Student: The target is a zinc-ribbon domain-containing protein from Bacillota: ELAKEWSANNVRKADEVLPTSSSRVKWVCPTCRGEYYAAIRDRKVGDDACPYCKNDKVLPGFNSLKVRQPELVEREWCYPENILIGVYPDQILESYPGQAWWKCPTCKRKYLMSVKDRLMKQKRGHVACPQCRGRRRVRSFWV

The starting antibody Fv, numbered sequentially along each chain, is: VH: QVQLQQPGSELVRPGASVKLSCKASGYLDDKSWMHWVKQRPGQGLEWIGNIFLGEGFTNYNEKFKRKATLTVDTSSNTAYMELSSLTSEDSAVYFCTVIQKDYWGQGTSVTVSS VL: DVVMTQTPLSLPVSLGDQASISCRSSQSLLLYNGENYLHWYLQKPGQSPKLLIYKASNRASGVPDRFSGSGSGTDFTLKISRVEAEDLGVYFCSQFLNQKLTFGGGTKLEIK

The two are predicted to dock like this:
């Protein structure tokens, strides 16, 4: 059963190893077709091993912020600012705890908020933009 | 042309803490991130973490979460990294950098010695 | 996290030789805009690192054209067509996805 999830890119075939082996080999998820590494001894029939289906790791085009929240990204994601900080919507999960730049659809101001927090605001129906909430910003003087 | 000024060396005792400074000598956009990088003698570069200069948000390499604390003092244009519970493994050169601009400090050589 | 693997770790050369350094990442650095976010740095003895090549193939300002970068996705190469004494030092590949900066282990370019 598990041999069906064995990647053809492994050097050894599935029938050449013991099930108790600590060797990490490449697997293919039958649901999302994503490839991942896991130790042979840690796999069991019917386990929930795929990191992408569990949302533990991003698989671009499958479980990313861009795929799961396409309208939010189209409307509010600040691509130039986020490129400069190495944050891309097809490379992160909705639960990504890092900061990203957003554009408020109402007041058009740009603000920094973690992706996780921005999604929480949307889920709860709360206003995310600090300016529209009346929240006072800490003044910057690095300019 | 921004220059990142770091002290040349620090000699500290095991078990103590040290606070390393990185002072910008010009205008640095408050939308910039300051990174800290460790280099032991004859070894490669290890990323410690970064800090957002505008609001102080931090990201840490998991290896350094209990070792390093990053702060900024906006009044003095200075970023800081505090290293705690020093051991000989912390003896290294520590660089600050604004990586997107290729601004690097000259590094501070930390020596942990009795 | 992205793991960056460089080979070789040490590359002894004679001046005038061609040199080639490999970098492999554990995940693709080719983004949807068609660009590869893989960068190369040179650290000369006693100095901080300096950017050499950005986005896989673009030379930074002031970098001689004997340096070239190539590759896509997970496999990248830095080539020096004719090594000069000023090229000696340690070369690092790097990437910066998800606000996490990762370096390869480095390749020391040194005289035979």

Tutor: Nothing here is measured; structures and binding outcomes alike are computed predictions.

Student: Before I order heavy-chain phenylalanine 57 to leucine, does it hurt binding?

Tutor: Yes, predicted binding suffers. Neither this variant nor the starting design, our baseline, has a reliable pose, so contacts cannot say why.

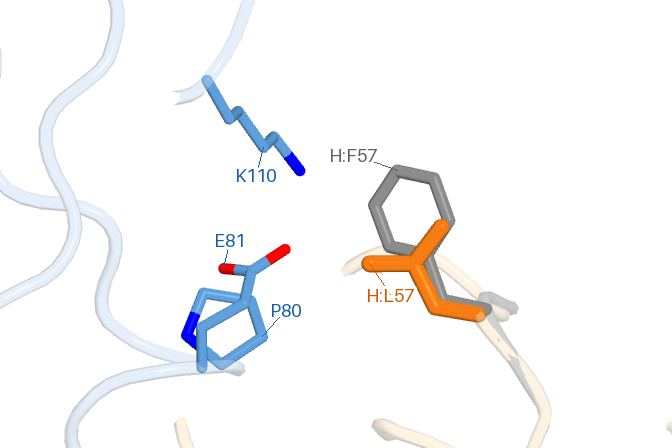
Heavy-chain phenylalanine 57 (gray) to leucine (orange), with the old binder overlaid on the new pose and target Pro80, Glu81 and Lys110 in blue. These views use one predicted model apiece and draw its polar contacts as dashes; a bond that most other predictions lack is treated as absent in the text.

Student: What is the expected outcome of heavy-chain aspartate 30 to proline?

Tutor: Probably diminished binding. Proline may restrict this CDR-H1 backbone, but the pose remains uncertain.

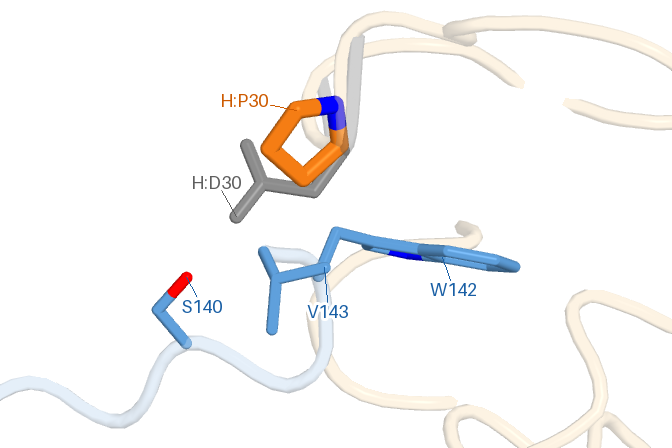
Heavy-chain aspartate 30 to proline, with target Ser140, Trp142 and Val143.

Student: Would heavy-chain leucine 28 to lysine compromise the hold?

Tutor: Yes, that is the prediction. A charge replaces a hydrophobic side chain, with no dependable contacts to interpret.

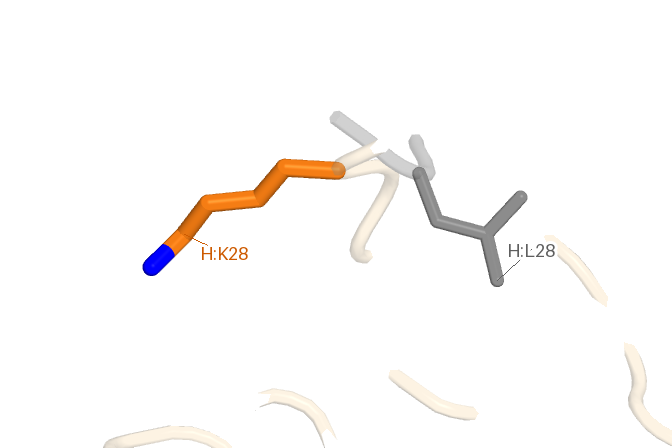
Heavy-chain leucine 28 to lysine, with the old binder overlaid on the new pose.

Student: Would light-chain phenylalanine 96 to arginine strengthen the grip?

Tutor: No, modelled binding stays roughly where it was. Trading this CDR-L3 ring for a charge leaves the pose unresolved.

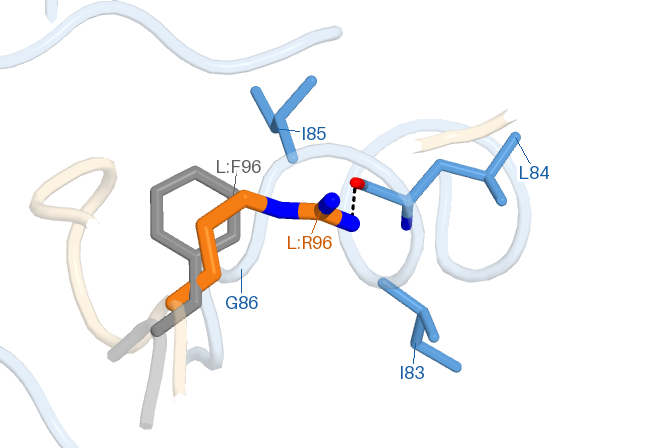
Light-chain phenylalanine 96 to arginine, with target Ile83 through Gly86.

Student: Should I worry that heavy-chain glutamate 55 to glutamine might harm binding?

Tutor: Yes, binding is predicted to worsen. The negative charge may matter, though no partner for it can be identified.

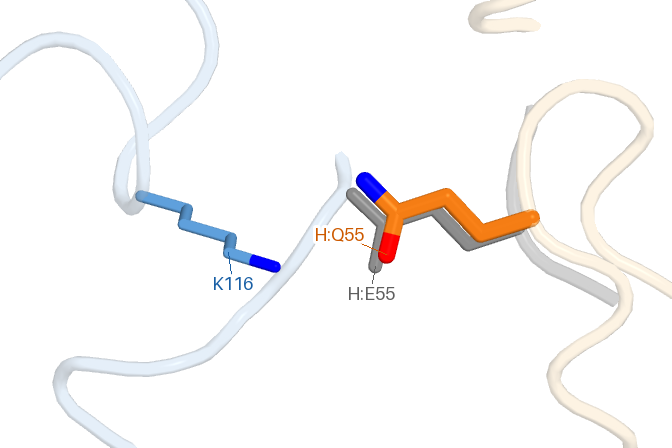
Heavy-chain glutamate 55 to glutamine near target Lys116, with the old binder overlaid on the new pose.

Student: Before I order heavy-chain aspartate 30 to tryptophan, does it hurt?

Tutor: No, it is predicted to be essentially neutral. The large ring brings no settled pose, and the starting design remains the baseline.

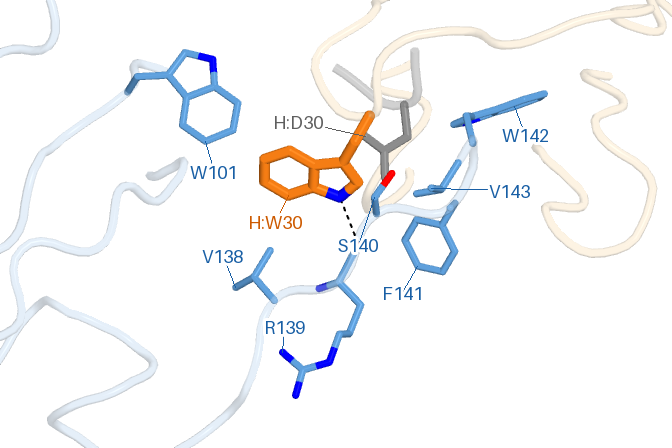
Heavy-chain aspartate 30 to tryptophan, with target Trp101 and Val138 through Val143.

Student: What should I expect from light-chain tyrosine 32 to leucine together with light-chain phenylalanine 96 to leucine?

Tutor: Improved binding is predicted, and both edits enter the baseline. A credible pose appears, with light-chain Leu32 in CDR-L1 against target Asp90 and light-chain Leu96 in CDR-L3 against target Ile85. Leucines may fit where the larger rings do not, but neither edit can take the credit alone.

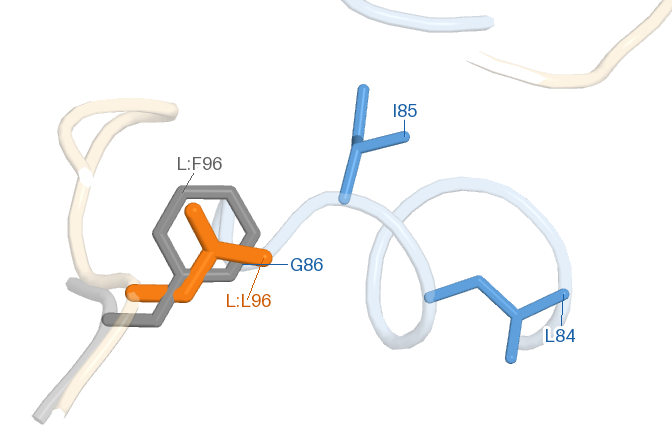
Light-chain phenylalanine 96 to leucine, with target Leu84, Ile85 and Gly86.

Student: Would heavy-chain glutamate 55 to methionine plus light-chain leucine 31 to glutamine compromise the hold? The glutamate has no consistent target partner, while the leucine rests on target Tyr88 and Gln91.

Tutor: Yes, the predicted hold is far weaker, and the pose becomes uncertain. Polar glutamine may cover the target's tyrosine ring poorly, though losing the heavy-chain charge could also contribute.

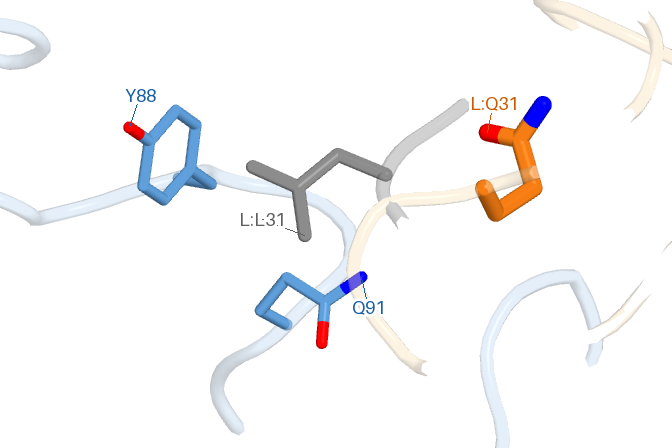
Light-chain leucine 31 to glutamine, with target Tyr88 and Gln91.

Student: Light-chain Leu96 touches target Ile85. Would leucine 96 to isoleucine strengthen the grip?

Tutor: No, the modelled grip weakens sharply, and no clear pose survives. Isoleucine is the same size and also hydrophobic, but it branches closer to the backbone. That suggests this spot depends on shape as well as greasiness.

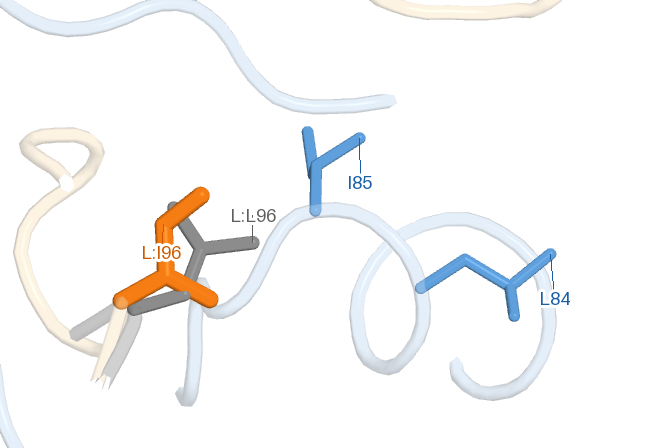
Light-chain leucine 96 to isoleucine, overlaid on the baseline pose with target Leu84 and Ile85.

Student: Should I worry about light-chain leucine 31 to alanine with light-chain leucine 96 to phenylalanine? The first leucine contacts target Tyr88 and Gln91, the second target Ile85.

Tutor: Yes, binding is predicted to worsen greatly, with no trustworthy placement. Alanine may leave a gap, and the restored phenylalanine may crowd its neighbors, but their effects cannot be separated.

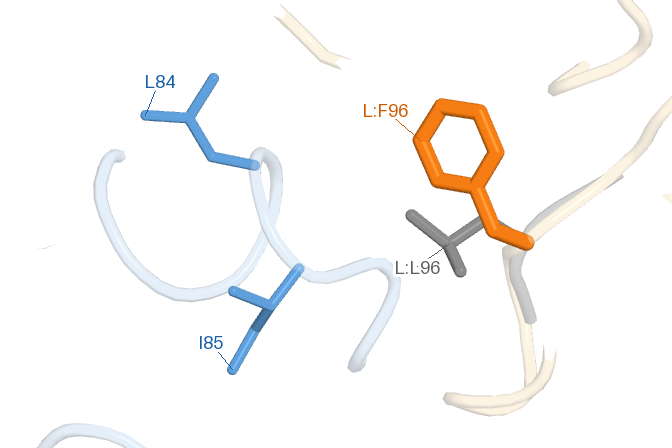
Light-chain leucine 96 to phenylalanine, overlaid on the baseline pose with target Leu84 and Ile85.

Student: Light-chain Gln99 lies against target Ile85 and Val87 and hydrogen-bonds to the backbone of the target's own Gln99. Before I order light-chain glutamine 99 to tryptophan, does it hurt?

Tutor: Yes, predicted binding suffers badly, and the pose loses definition. The rigid double ring probably cannot fit where a slender, flexible amide does.

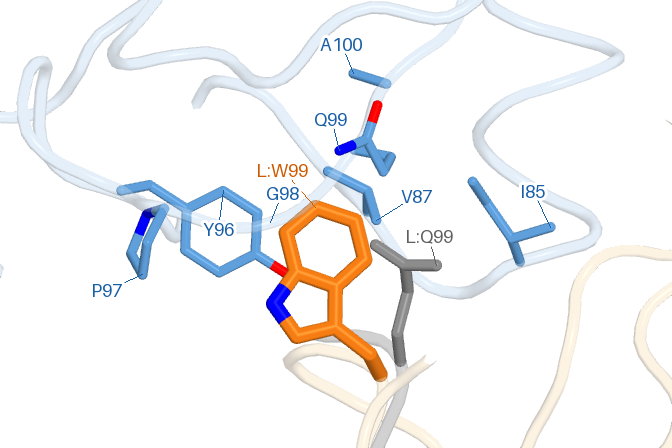
Light-chain glutamine 99 to tryptophan, overlaid on the baseline pose with target Ile85, Val87, Tyr96 and Gln99.

Student: What is expected of light-chain glutamine 99 to phenylalanine, starting from those same contacts?

Tutor: Greatly diminished binding is expected, again without a reliable pose. Both aromatics fare poorly, which suggests limited room, a need for polarity, or both.

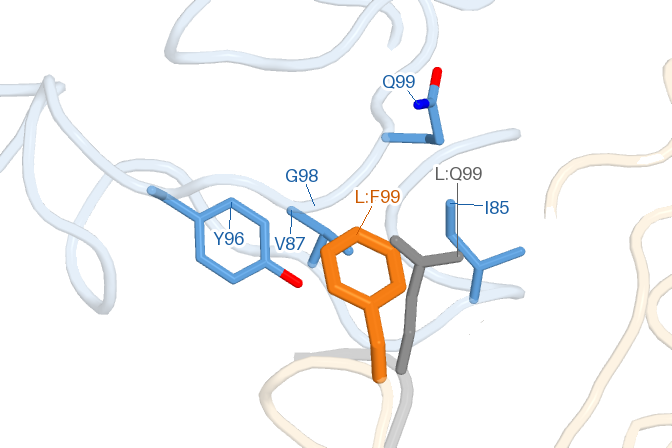
Light-chain glutamine 99 to phenylalanine, overlaid on the baseline pose with target Ile85, Val87, Tyr96 and Gln99.

Student: Would light-chain leucine 31 to tyrosine, at the contact with target Tyr88 and Gln91, compromise the hold?

Tutor: Unlikely; the predicted hold tightens, and this becomes the baseline. Light-chain Tyr31 keeps both partners, and its ring probably offers them a broader surface. The gain comes even though light-chain Gln99 loses its hydrogen bond to the target Gln99 backbone, so that bond appears dispensable.

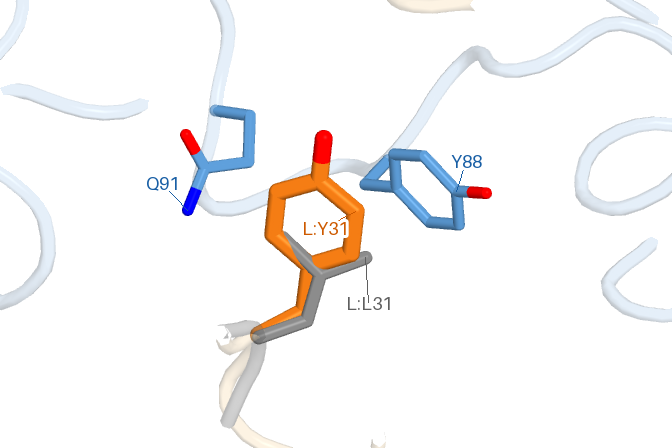
Light-chain leucine 31 to tyrosine, with target Tyr88 and Gln91.

Student: Heavy-chain Leu53, in CDR-H2, leans on target Trp142. Would leucine 53 to lysine strengthen the grip?

Tutor: No, computed binding stays about level, and the baseline stands. Lysine finds no lasting partner, suggesting that the tryptophan contact contributes little.

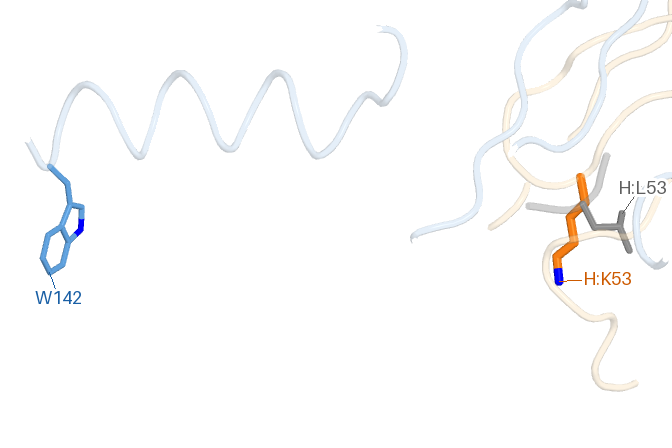
Heavy-chain leucine 53 to lysine, with target Trp142.

Student: Should I worry about heavy-chain aspartate 30 to lysine plus heavy-chain glycine 54 to threonine? The aspartate meets target Ser140, and the glycine just grazes target Phe141.

Tutor: Yes, binding is predicted to worsen. Neither replacement keeps a stable target contact. Reversing the charge could be responsible, as could losing glycine's backbone freedom.

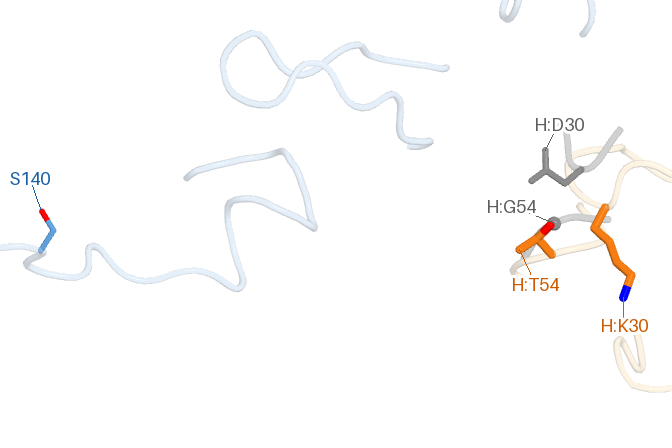
Heavy-chain aspartate 30 to lysine and glycine 54 to threonine, with target Ser140.

Student: Light-chain Asn33 has no persistent contact with the target. Before I order asparagine 33 to glutamate, does it hurt?

Tutor: No, it is predicted to help greatly, and it joins the baseline. Glutamate makes no regular contact either, but neighboring light-chain Leu32 leaves target Asp90 for target Tyr79, Ile83 and Tyr88. The edit may reposition CDR-L1, giving that leucine hydrophobic partners that suit it better than a carboxylate. The contacts do not show how glutamate would cause this shift.

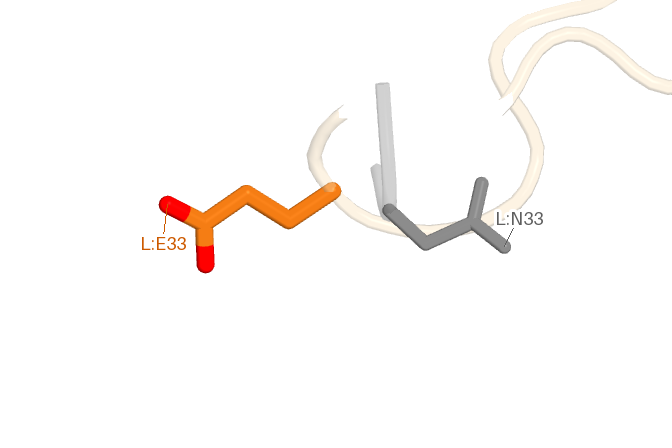
Light-chain asparagine 33 to glutamate, with no target residue close enough to draw.

Student: Heavy-chain Lys31 sits against target Trp101. What is the expected outcome of lysine 31 to isoleucine?

Tutor: Predicted binding is about unchanged, so lysine stays. Isoleucine touches the same ring, suggesting that either hydrocarbon surface serves and the charge matters little.

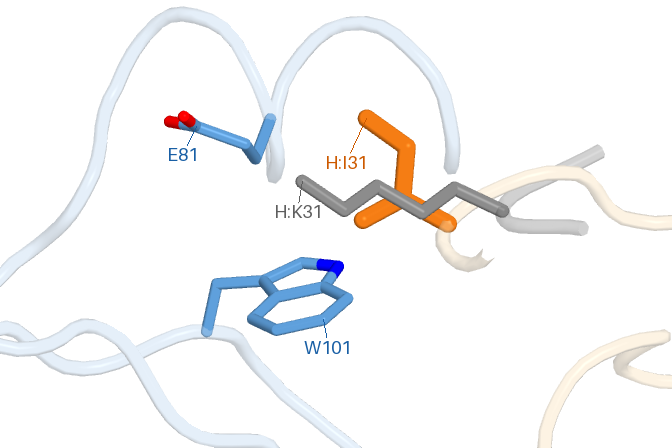
Heavy-chain lysine 31 to isoleucine, with target Glu81 and Trp101.

Student: Which design is best overall?

Tutor: The one with four light-chain edits: leucine 31 to tyrosine, tyrosine 32 to leucine, asparagine 33 to glutamate and phenylalanine 96 to leucine. It is predicted to bind far better than the start, with a confidently modelled interface. Its sequence is: VH: QVQLQQPGSELVRPGASVKLSCKASGYLDDKSWMHWVKQRPGQGLEWIGNIFLGEGFTNYNEKFKRKATLTVDTSSNTAYMELSSLTSEDSAVYFCTVIQKDYWGQGTSVTVSS VL: DVVMTQTPLSLPVSLGDQASISCRSSQSLLYLEGENYLHWYLQKPGQSPKLLIYKASNRASGVPDRFSGSGSGTDFTLKISRVEAEDLGVYFCSQLLNQKLTFGGGTKLEIK

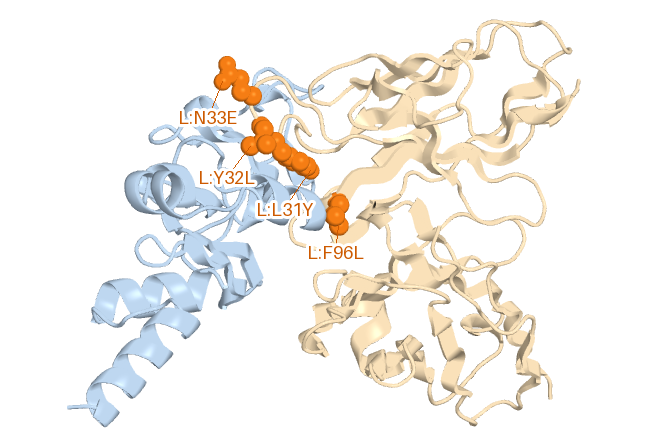
The final complex, with the target pale blue, the binder pale orange and side chains that differ from the start as orange spheres.

Student: What does this target want from a binder?

Tutor: The predictions favor closely fitted light-chain packing around target Ile85 and Tyr88. In CDR-L1, that means aromatic Tyr31 against target Tyr88 and Gln91, aliphatic Leu32 against target Tyr79, Ile83 and Tyr88, and Glu33 as an apparently indirect helper. Light-chain Tyr37 also covers target Ile83 and Tyr88.

In CDR-L3, they favor Leu96 against target Ile85 and Gly86, and slender Gln99 against target Ile85. Light-chain Asn98 and Gln99 form backbone-to-backbone hydrogen bonds with target Gly86 and Ile85, respectively, while light-chain Leu97 meets target Tyr88 and Gln91.

The heavy chain adds mostly aromatic packing: its Trp33 on target Ile85, its Phe52 on target Trp101 and Leu112, and its Phe57 on target Gln99 and Leu112. That rests mainly on the modelled structure, since of these only Phe57 is varied. Heavy-chain position 31 accepts lysine or isoleucine against target Trp101.

The predictions disfavor isoleucine at light-chain 96 and bulky aromatics at light-chain 99. Paired edits cast less certain doubt on alanine or glutamine at light-chain 31 and phenylalanine at light-chain 96.